Q: What chemical problem does this site on the bacterial ribonuclease P protein pose?

A: It mixes greasy side chains with charged and polar ones across strands, loops and helices. A nanobody must cover the nonpolar patches without burying polar groups unpartnered. Nothing here is measured: structures and effects on binding all come from prediction.

Q: The target sequence is: MLPFKNRLTRKKDHEQVQKLGNFVSLDNIAIKFMPNDLRDVRVGIVVGLKYSKKAVERNLVKRMIREIVQAELKNMEKGVDIVIMARKREEEKTRNINFKKNIQEALTRGQLLIKTKEKI

The starting nanobody is: QVQLVESGGGSVQAGGSLRLSCAASGQTYFLFGFGWFRQAPGKEREGVAALNKLNGNTYYADSVKGRFTVSLDNAKNTVYLQMNSLKPEDTALYYCAASWNMNSPSLSEASYHYWGQGTQVTVSA

Structure prediction before any mutation:
Amino acid sequence: MLPFKNRLTRKKDHEQVQKLGNFVSLDNIAIKFMPNDLRDVRVGIVVGLKYSKKAVERNLVKRMIREIVQAELKNMEKGVDIVIMARKREEEKTRNINFKKNIQEALTRGQLLIKTKEKI
Amino acid sequence: QVQLVESGGGSVQAGGSLRLSCAASGQTYFLFGFGWFRQAPGKEREGVAALNKLNGNTYYADSVKGRFTVSLDNAKNTVYLQMNSLKPEDTALYYCAASWNMNSPSLSEASYHYWGQGTQVTVSA
């Protein structure tokens, strides 16, 4: 789904982002991100047991997040490693979970989306 | 991937003013904090002023409060240090610094990830 060049695959790199990255949290989504030495976006996705004990549910959410990120890659600033984490909030008991909206807003708060007025 | 280039240093008499500029280039979209530091001969480098790009908050060393102002031109990716009422003890090599950490900046060197080469400011009595 994501091209190999856009996958954050090395354990060392993933741990670096988790330890040192900037943090933005919005409802059911949190992101950590930091600059890399590349000209690409590299993405890690985490849906853990804290989100759901059911593997089927975790895998479904992981695939949904992957598809959302795939669609956003062309609109993202280059040179960043990002880890996207699904979270389940106690206050959010609504059935209408919108990962797309929350991911887009988190990317905006992180300044990770290309500005449209100065497209190059 | 990020470069910082200072300019605007020079010599001035006490009571005078100078404006330092720091142009950032490269992948500047994730630079969230900017700082000015200085190092006088024989002394440790010290923080002078800092600015958070996201909320506009500023911080100053006590020795420069009311005399120095840090600002940012976001369109040009250029941070400024306006230095008024200069004193001989302001004589130093001035450095621009930048941070990709959203919770910076502070006047601590450890908060910064990118550094310029410095520009000399000399204030004559």

Where do they meet?

A: Numbering runs sequentially along each chain, without an antibody scheme. In the binder's CDR1, Gln27 and Tyr29 hydrogen-bond to the backbone of target Lys78, Phe30 meets target Pro35, and Phe32 meets target Phe33 and Gln111. CDR2's Leu54 also touches Gln111. In CDR3, Trp100 and Met102 make backbone hydrogen bonds to target Asn22. This design is the first baseline, and all substitutions are in the binder.

Q: What would you expect Phe32→Leu to do to binding?

A: Probably weaken it greatly. The ring lies against target Phe33 and Gln111, and with leucine no reliable binding arrangement emerges. A branched side chain may be a poor replacement for that flat surface.

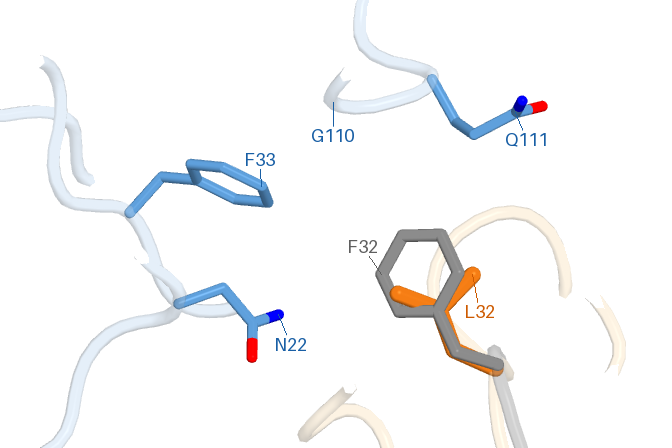
Phe32→Leu near target Phe33 and Gln111, with the old side chain gray, the new one orange and target residues blue. Here and below, any dashes link polar atoms that lie close in one sampled model; the text counts only contacts that most of the models share.

Q: Would a Tyr29→Leu + Met102→Gly variant beat the baseline?

A: No, it is predicted to fall far short, and its placement is uncertain. Glycine removes the side chain covering target Asn22, Val24 and Phe33, while leucine replaces the ring beside target Glu77 and Lys78. Either could be responsible.

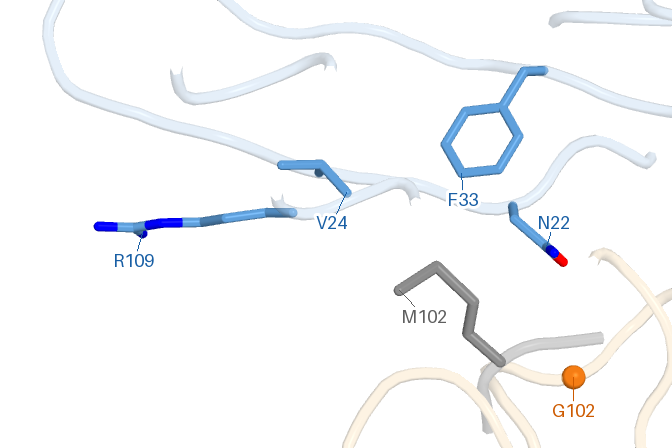
Met102→Gly near target Asn22, Val24 and Phe33.

Q: If we make Tyr29→Arg + Leu54→Ser, do we lose affinity?

A: Yes, predicted affinity falls. Arg29 forms a salt bridge with target Glu77 but gives up the Lys78 backbone bond, and the small Ser54 only grazes target Gln111. An exposed charge pair may not repay those losses.

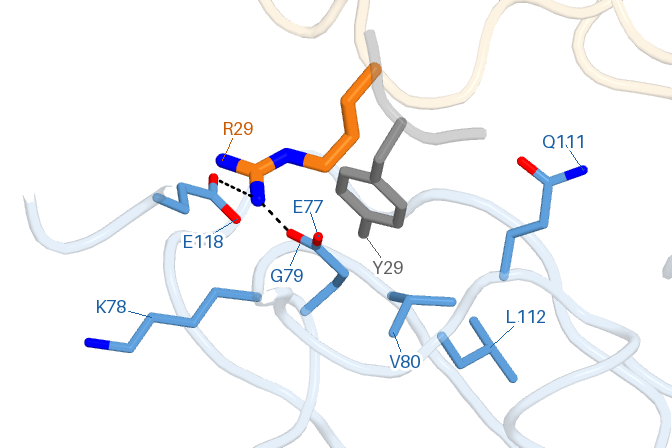
Tyr29→Arg near target Glu77 and Lys78.

Q: Is Phe30→Val + Met102→Leu bad news for binding?

A: Yes, modelled binding suffers. Val30 still reaches target Pro35, and Leu102 keeps the Asn22 backbone bond but loses target Val24. Binder Phe32 also leaves target Phe33. Both replacements stay greasy, so shape and reach may matter.

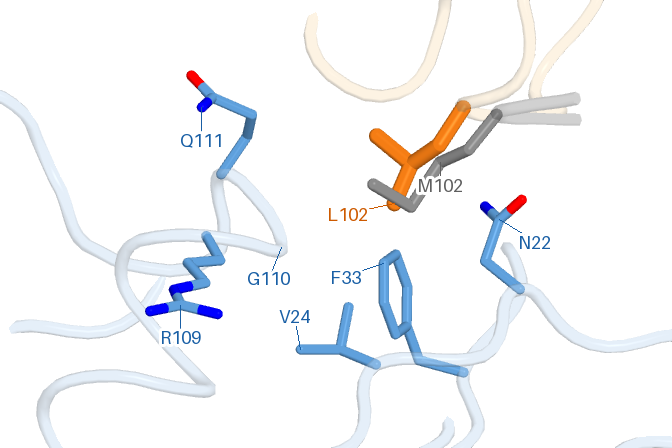
Met102→Leu near target Asn22, Val24 and Phe33.

Q: Does Phe32→Tyr + Tyr114→Asn raise, lower or preserve binding?

A: It lowers predicted binding sharply. Tyr32 stays against target Gln111 and hydrogen-bonds to the Gly110 backbone, but loses Phe33. In CDR3, Asn114 gives up tyrosine's faint touch on target Pro35. The added bond does not rescue the pair, and the blame cannot be divided.

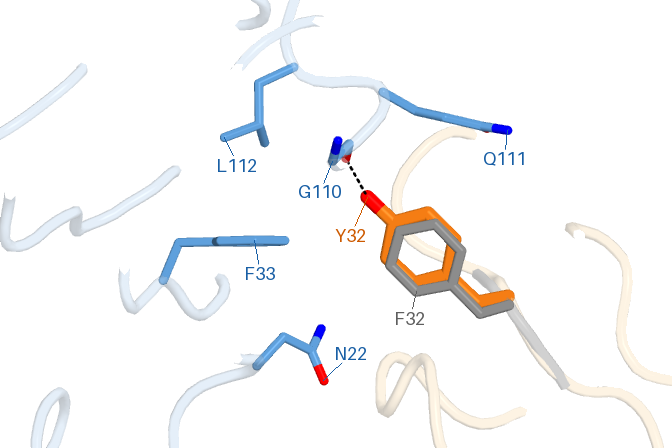
Phe32→Tyr near target Gly110 and Gln111.

Q: Does Tyr29→Ser + Phe30→Arg weaken binding?

A: Yes, in the prediction. Ser29 loses target Lys78 and only brushes Glu77. Arg30 lies against target Val80, whereas phenylalanine meets Pro35. A charge beside valine could be costly, though this pair alone cannot establish that.

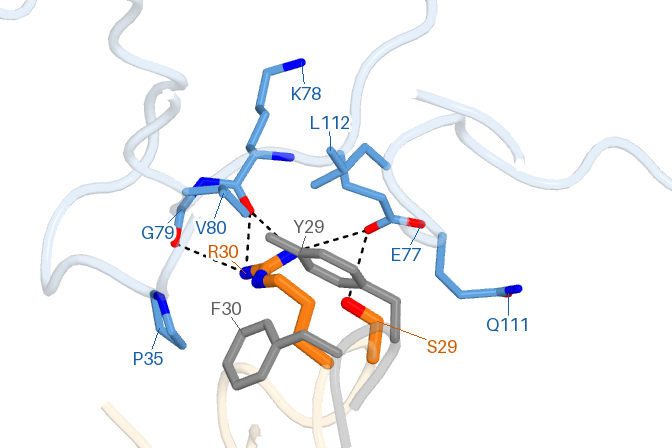
Tyr29→Ser + Phe30→Arg near target Pro35, Glu77 and Val80.

Q: What should Phe30→Ile + Trp100→His do to binding strength?

A: Probably reduce it greatly, and no dependable complex appears. The baseline's Trp100 spans target Leu20, Met34 and Pro35, with Phe30 also against Pro35. Shrinking both plausibly leaves that nonpolar patch poorly covered.

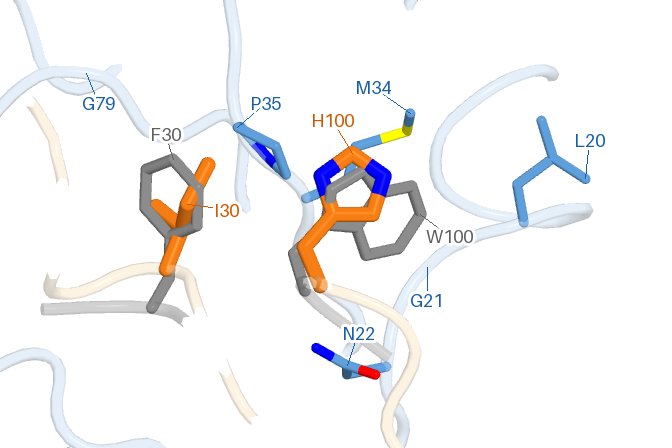
Phe30→Ile + Trp100→His laid onto the baseline's pose, near target Leu20, Met34 and Pro35.

Q: Would Tyr29→Ser alone outdo the baseline?

A: Most likely, yes, and it becomes the new baseline. Serine trades the Lys78 backbone bond for a hydrogen bond to target Glu77. Binder Phe30 now nestles against target Glu77, Val80 and Leu112, perhaps because its neighbor is smaller. The gain comes despite Phe32 leaving target Phe33 and Met102 leaving target Val24. It also implicates Arg30 in the earlier serine variant's decline.

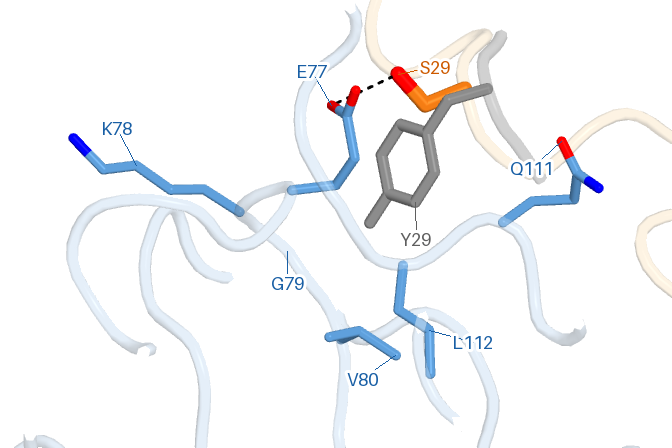
Tyr29→Ser near target Glu77, Val80 and Leu112.

Q: With Trp100→Met + Asn101→Tyr, does affinity drop?

A: Yes, computed affinity drops steeply. Met100 keeps the backbone bond to target Asn22 and contact with Pro35, but loses Leu20 and Met34. Tyr101 only skims target Leu20 and Asn22. A thin, flexible chain probably cannot replace the broad indole.

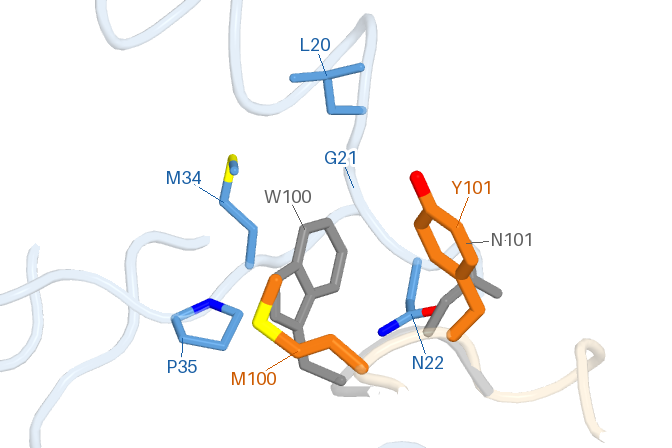
Trp100→Met + Asn101→Tyr near target Leu20, Asn22, Met34 and Pro35.

Q: Is Ser29→Asn + Asn101→Lys bad for binding?

A: No, predicted binding rises, and both substitutions enter the baseline. Asn29 keeps serine's hydrogen bond to target Glu77. Lys101 bonds to the backbone of target Leu20 and Gly21, whereas asparagine merely grazes Asn22. Lysine's reach toward backbone carbonyls is an attractive explanation, but neither change is tested alone.

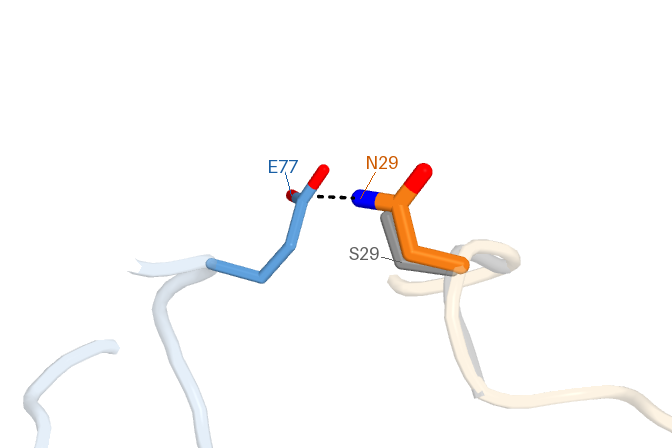
Ser29→Asn beside target Glu77.

Q: Which way does Ser104→Leu + Pro105→Gly move binding, if at all?

A: Upward in the prediction, so this becomes the baseline. Neither CDR3 position holds a steady target contact before or after, so contacts do not explain the gain. Replacing rigid proline with glycine might let the loop settle differently.

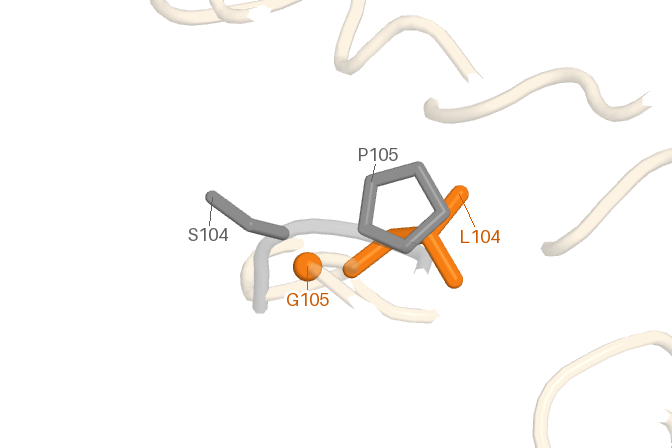
Ser104→Leu + Pro105→Gly, with no target residue close enough to draw.

Q: Does Phe30→Asn weaken the interaction?

A: Yes, modelled binding weakens greatly and the nanobody adopts a different pose. Phenylalanine sits against target Glu77, Val80 and Leu112, while asparagine finds no lasting partner. This lone substitution suggests that the nonpolar ring helps anchor the binder.

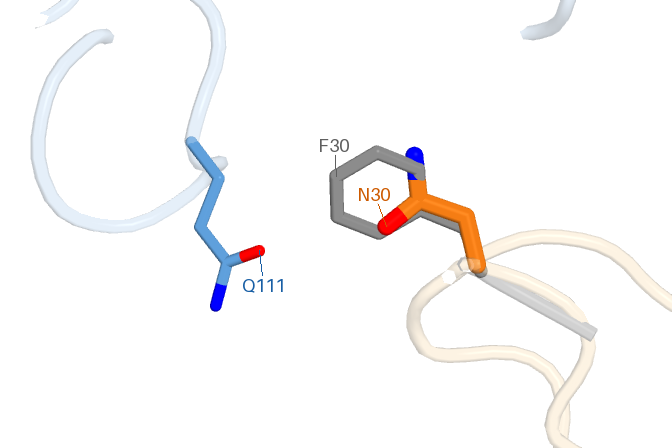
Phe30→Asn near target Gln111, with the old binder laid onto the new pose.

Q: What do you expect from Phe32→Leu on this baseline?

A: Probably much weaker binding. Leucine loses target Gln111 and only brushes Asn22, while binder Phe30 picks up target Pro35, Lys78 and Gly79. The substitution is costly on both backgrounds, so the ring may help position CDR1 as well as touching the target.

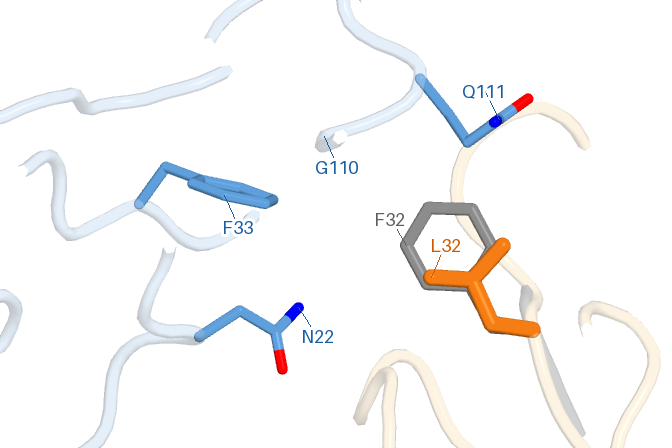
Phe32→Leu near target Asn22 and Gln111.

Q: Would Leu54→His + Tyr114→Ile bind better than the baseline?

A: No, it is expected to fall far short. His54 replaces leucine's snug contact with target Gln111 with a hydrogen bond, and Ile114 loses the light touch on target Pro35. Binder Trp100 also stops resting against target Asn22. Gln111 may prefer nonpolar cover, but position 114 could be the cause instead.

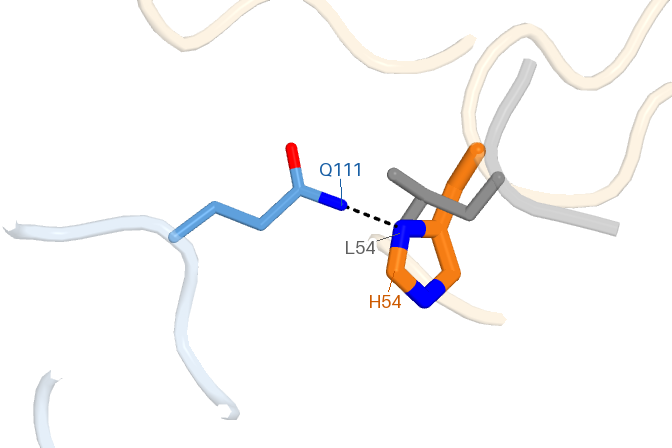
Leu54→His beside target Gln111.

Q: Do we lose affinity with Phe32→Glu + Tyr114→His?

A: Yes, a large loss is predicted, with no trustworthy placement. A carboxylate replaces the ring against target Gln111 and could be costly to bury. The change at 114, near target Pro35, may contribute too.

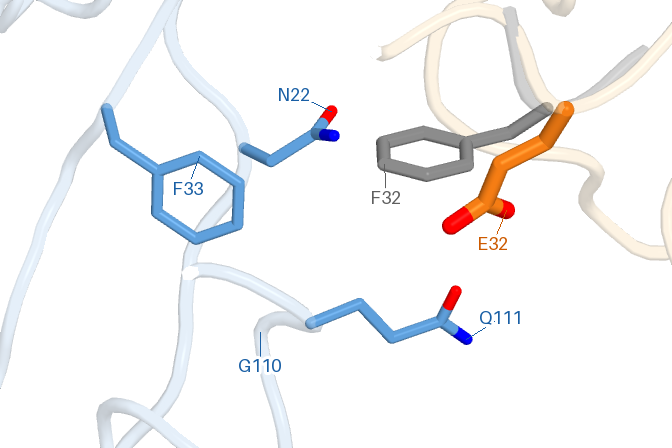
Phe32→Glu near target Phe33, Gly110 and Gln111.

Q: Is Gln27→Thr + Asn29→Asp bad news?

A: Yes, predicted binding suffers. Asp29 puts a negative charge beside target Glu77, where asparagine makes a hydrogen bond, so repulsion is a plausible cause. Thr27 also loses glutamine's now faint contacts with target Asn36, Asp37, Arg39 and Gly79.

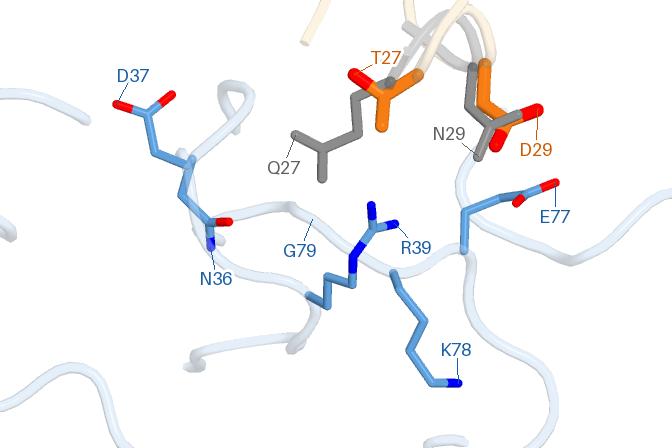
Gln27→Thr + Asn29→Asp near target Asp37, Arg39 and Glu77.

Q: Does Phe30→Val + Phe32→Leu raise, lower or preserve affinity?

A: It lowers computed affinity. Val30 meets target Pro35 instead of Glu77, Val80 and Leu112, while Leu32 keeps target Gln111. Binder Met102 swaps target Gly110 for Val24. The drop is milder than with Phe32→Leu alone, suggesting that positions 30 and 32 influence each other's fit.

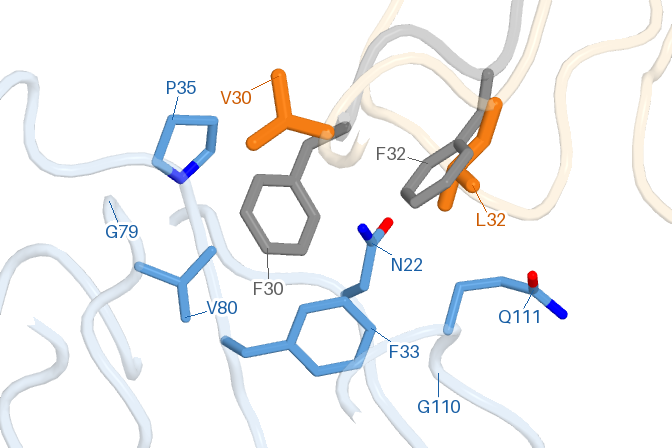
Phe30→Val + Phe32→Leu near target Pro35, Val80 and Gln111.

Q: Does Phe30→Trp + Phe32→Val weaken binding?

A: Yes, greatly, by prediction. Trp30 keeps phenylalanine's partners, adds target Pro35 and Gly79, and hydrogen-bonds to the Lys78 and Gly79 backbone. But Val32 has no steady contact, and binder Leu54 also loses target Gln111. Uncovering Gln111 may outweigh whatever tryptophan adds.

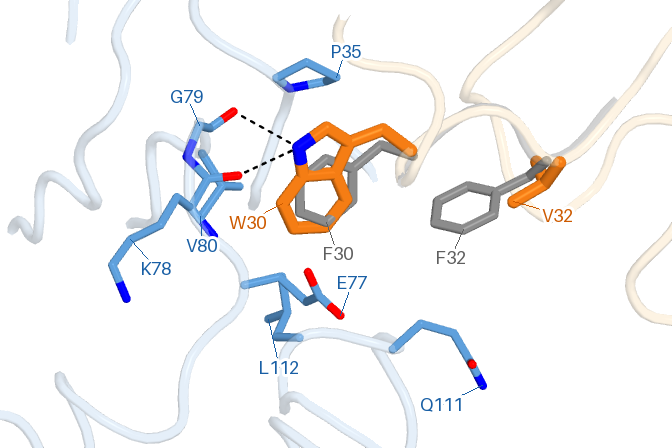
Phe30→Trp + Phe32→Val near target Lys78, Gly79, Val80 and Gln111.

Q: Which design comes out best overall?

A: The one carrying Tyr29→Asn + Asn101→Lys + Ser104→Leu + Pro105→Gly. It is predicted to bind far better than the start, with a confidently modelled interface.

Its sequence is: QVQLVESGGGSVQAGGSLRLSCAASGQTNFLFGFGWFRQAPGKEREGVAALNKLNGNTYYADSVKGRFTVSLDNAKNTVYLQMNSLKPEDTALYYCAASWKMNLGSLSEASYHYWGQGTQVTVSA

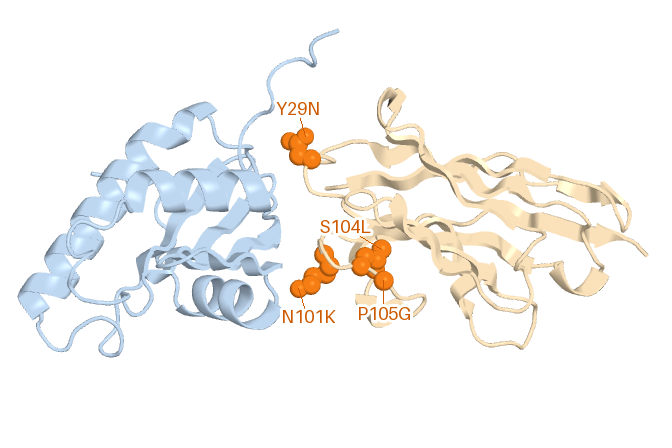
The final complex, with the target pale blue, the binder pale orange and side chains that differ from the start as orange spheres.

Q: What does this target want from a binder?

A: The predictions favor phenylalanine at binder position 30, against target Val80 and Leu112, and at 32, sharing target Gln111 with binder Leu54. These rings have the firmest support, from single substitutions. Position 29 does best with a small, neutral hydrogen-bond donor for target Glu77.

In CDR3, they favor broad Trp100 across target Leu20, Met34 and Pro35, and Met102 against target Phe33 and Gly110, both making backbone bonds to target Asn22. Lys101 reaches the target's Leu20 backbone, and Leu104 with Gly105 seems to help indirectly. All of that evidence comes from paired changes.

They disfavor shrinking the aromatic anchors, making position 30 polar, or placing an acid beside Glu77. Every variant replacing binder Tyr114 also fares much worse, though it is never changed alone. An extra hydrogen bond or salt bridge does not reliably pay when close contact is lost elsewhere.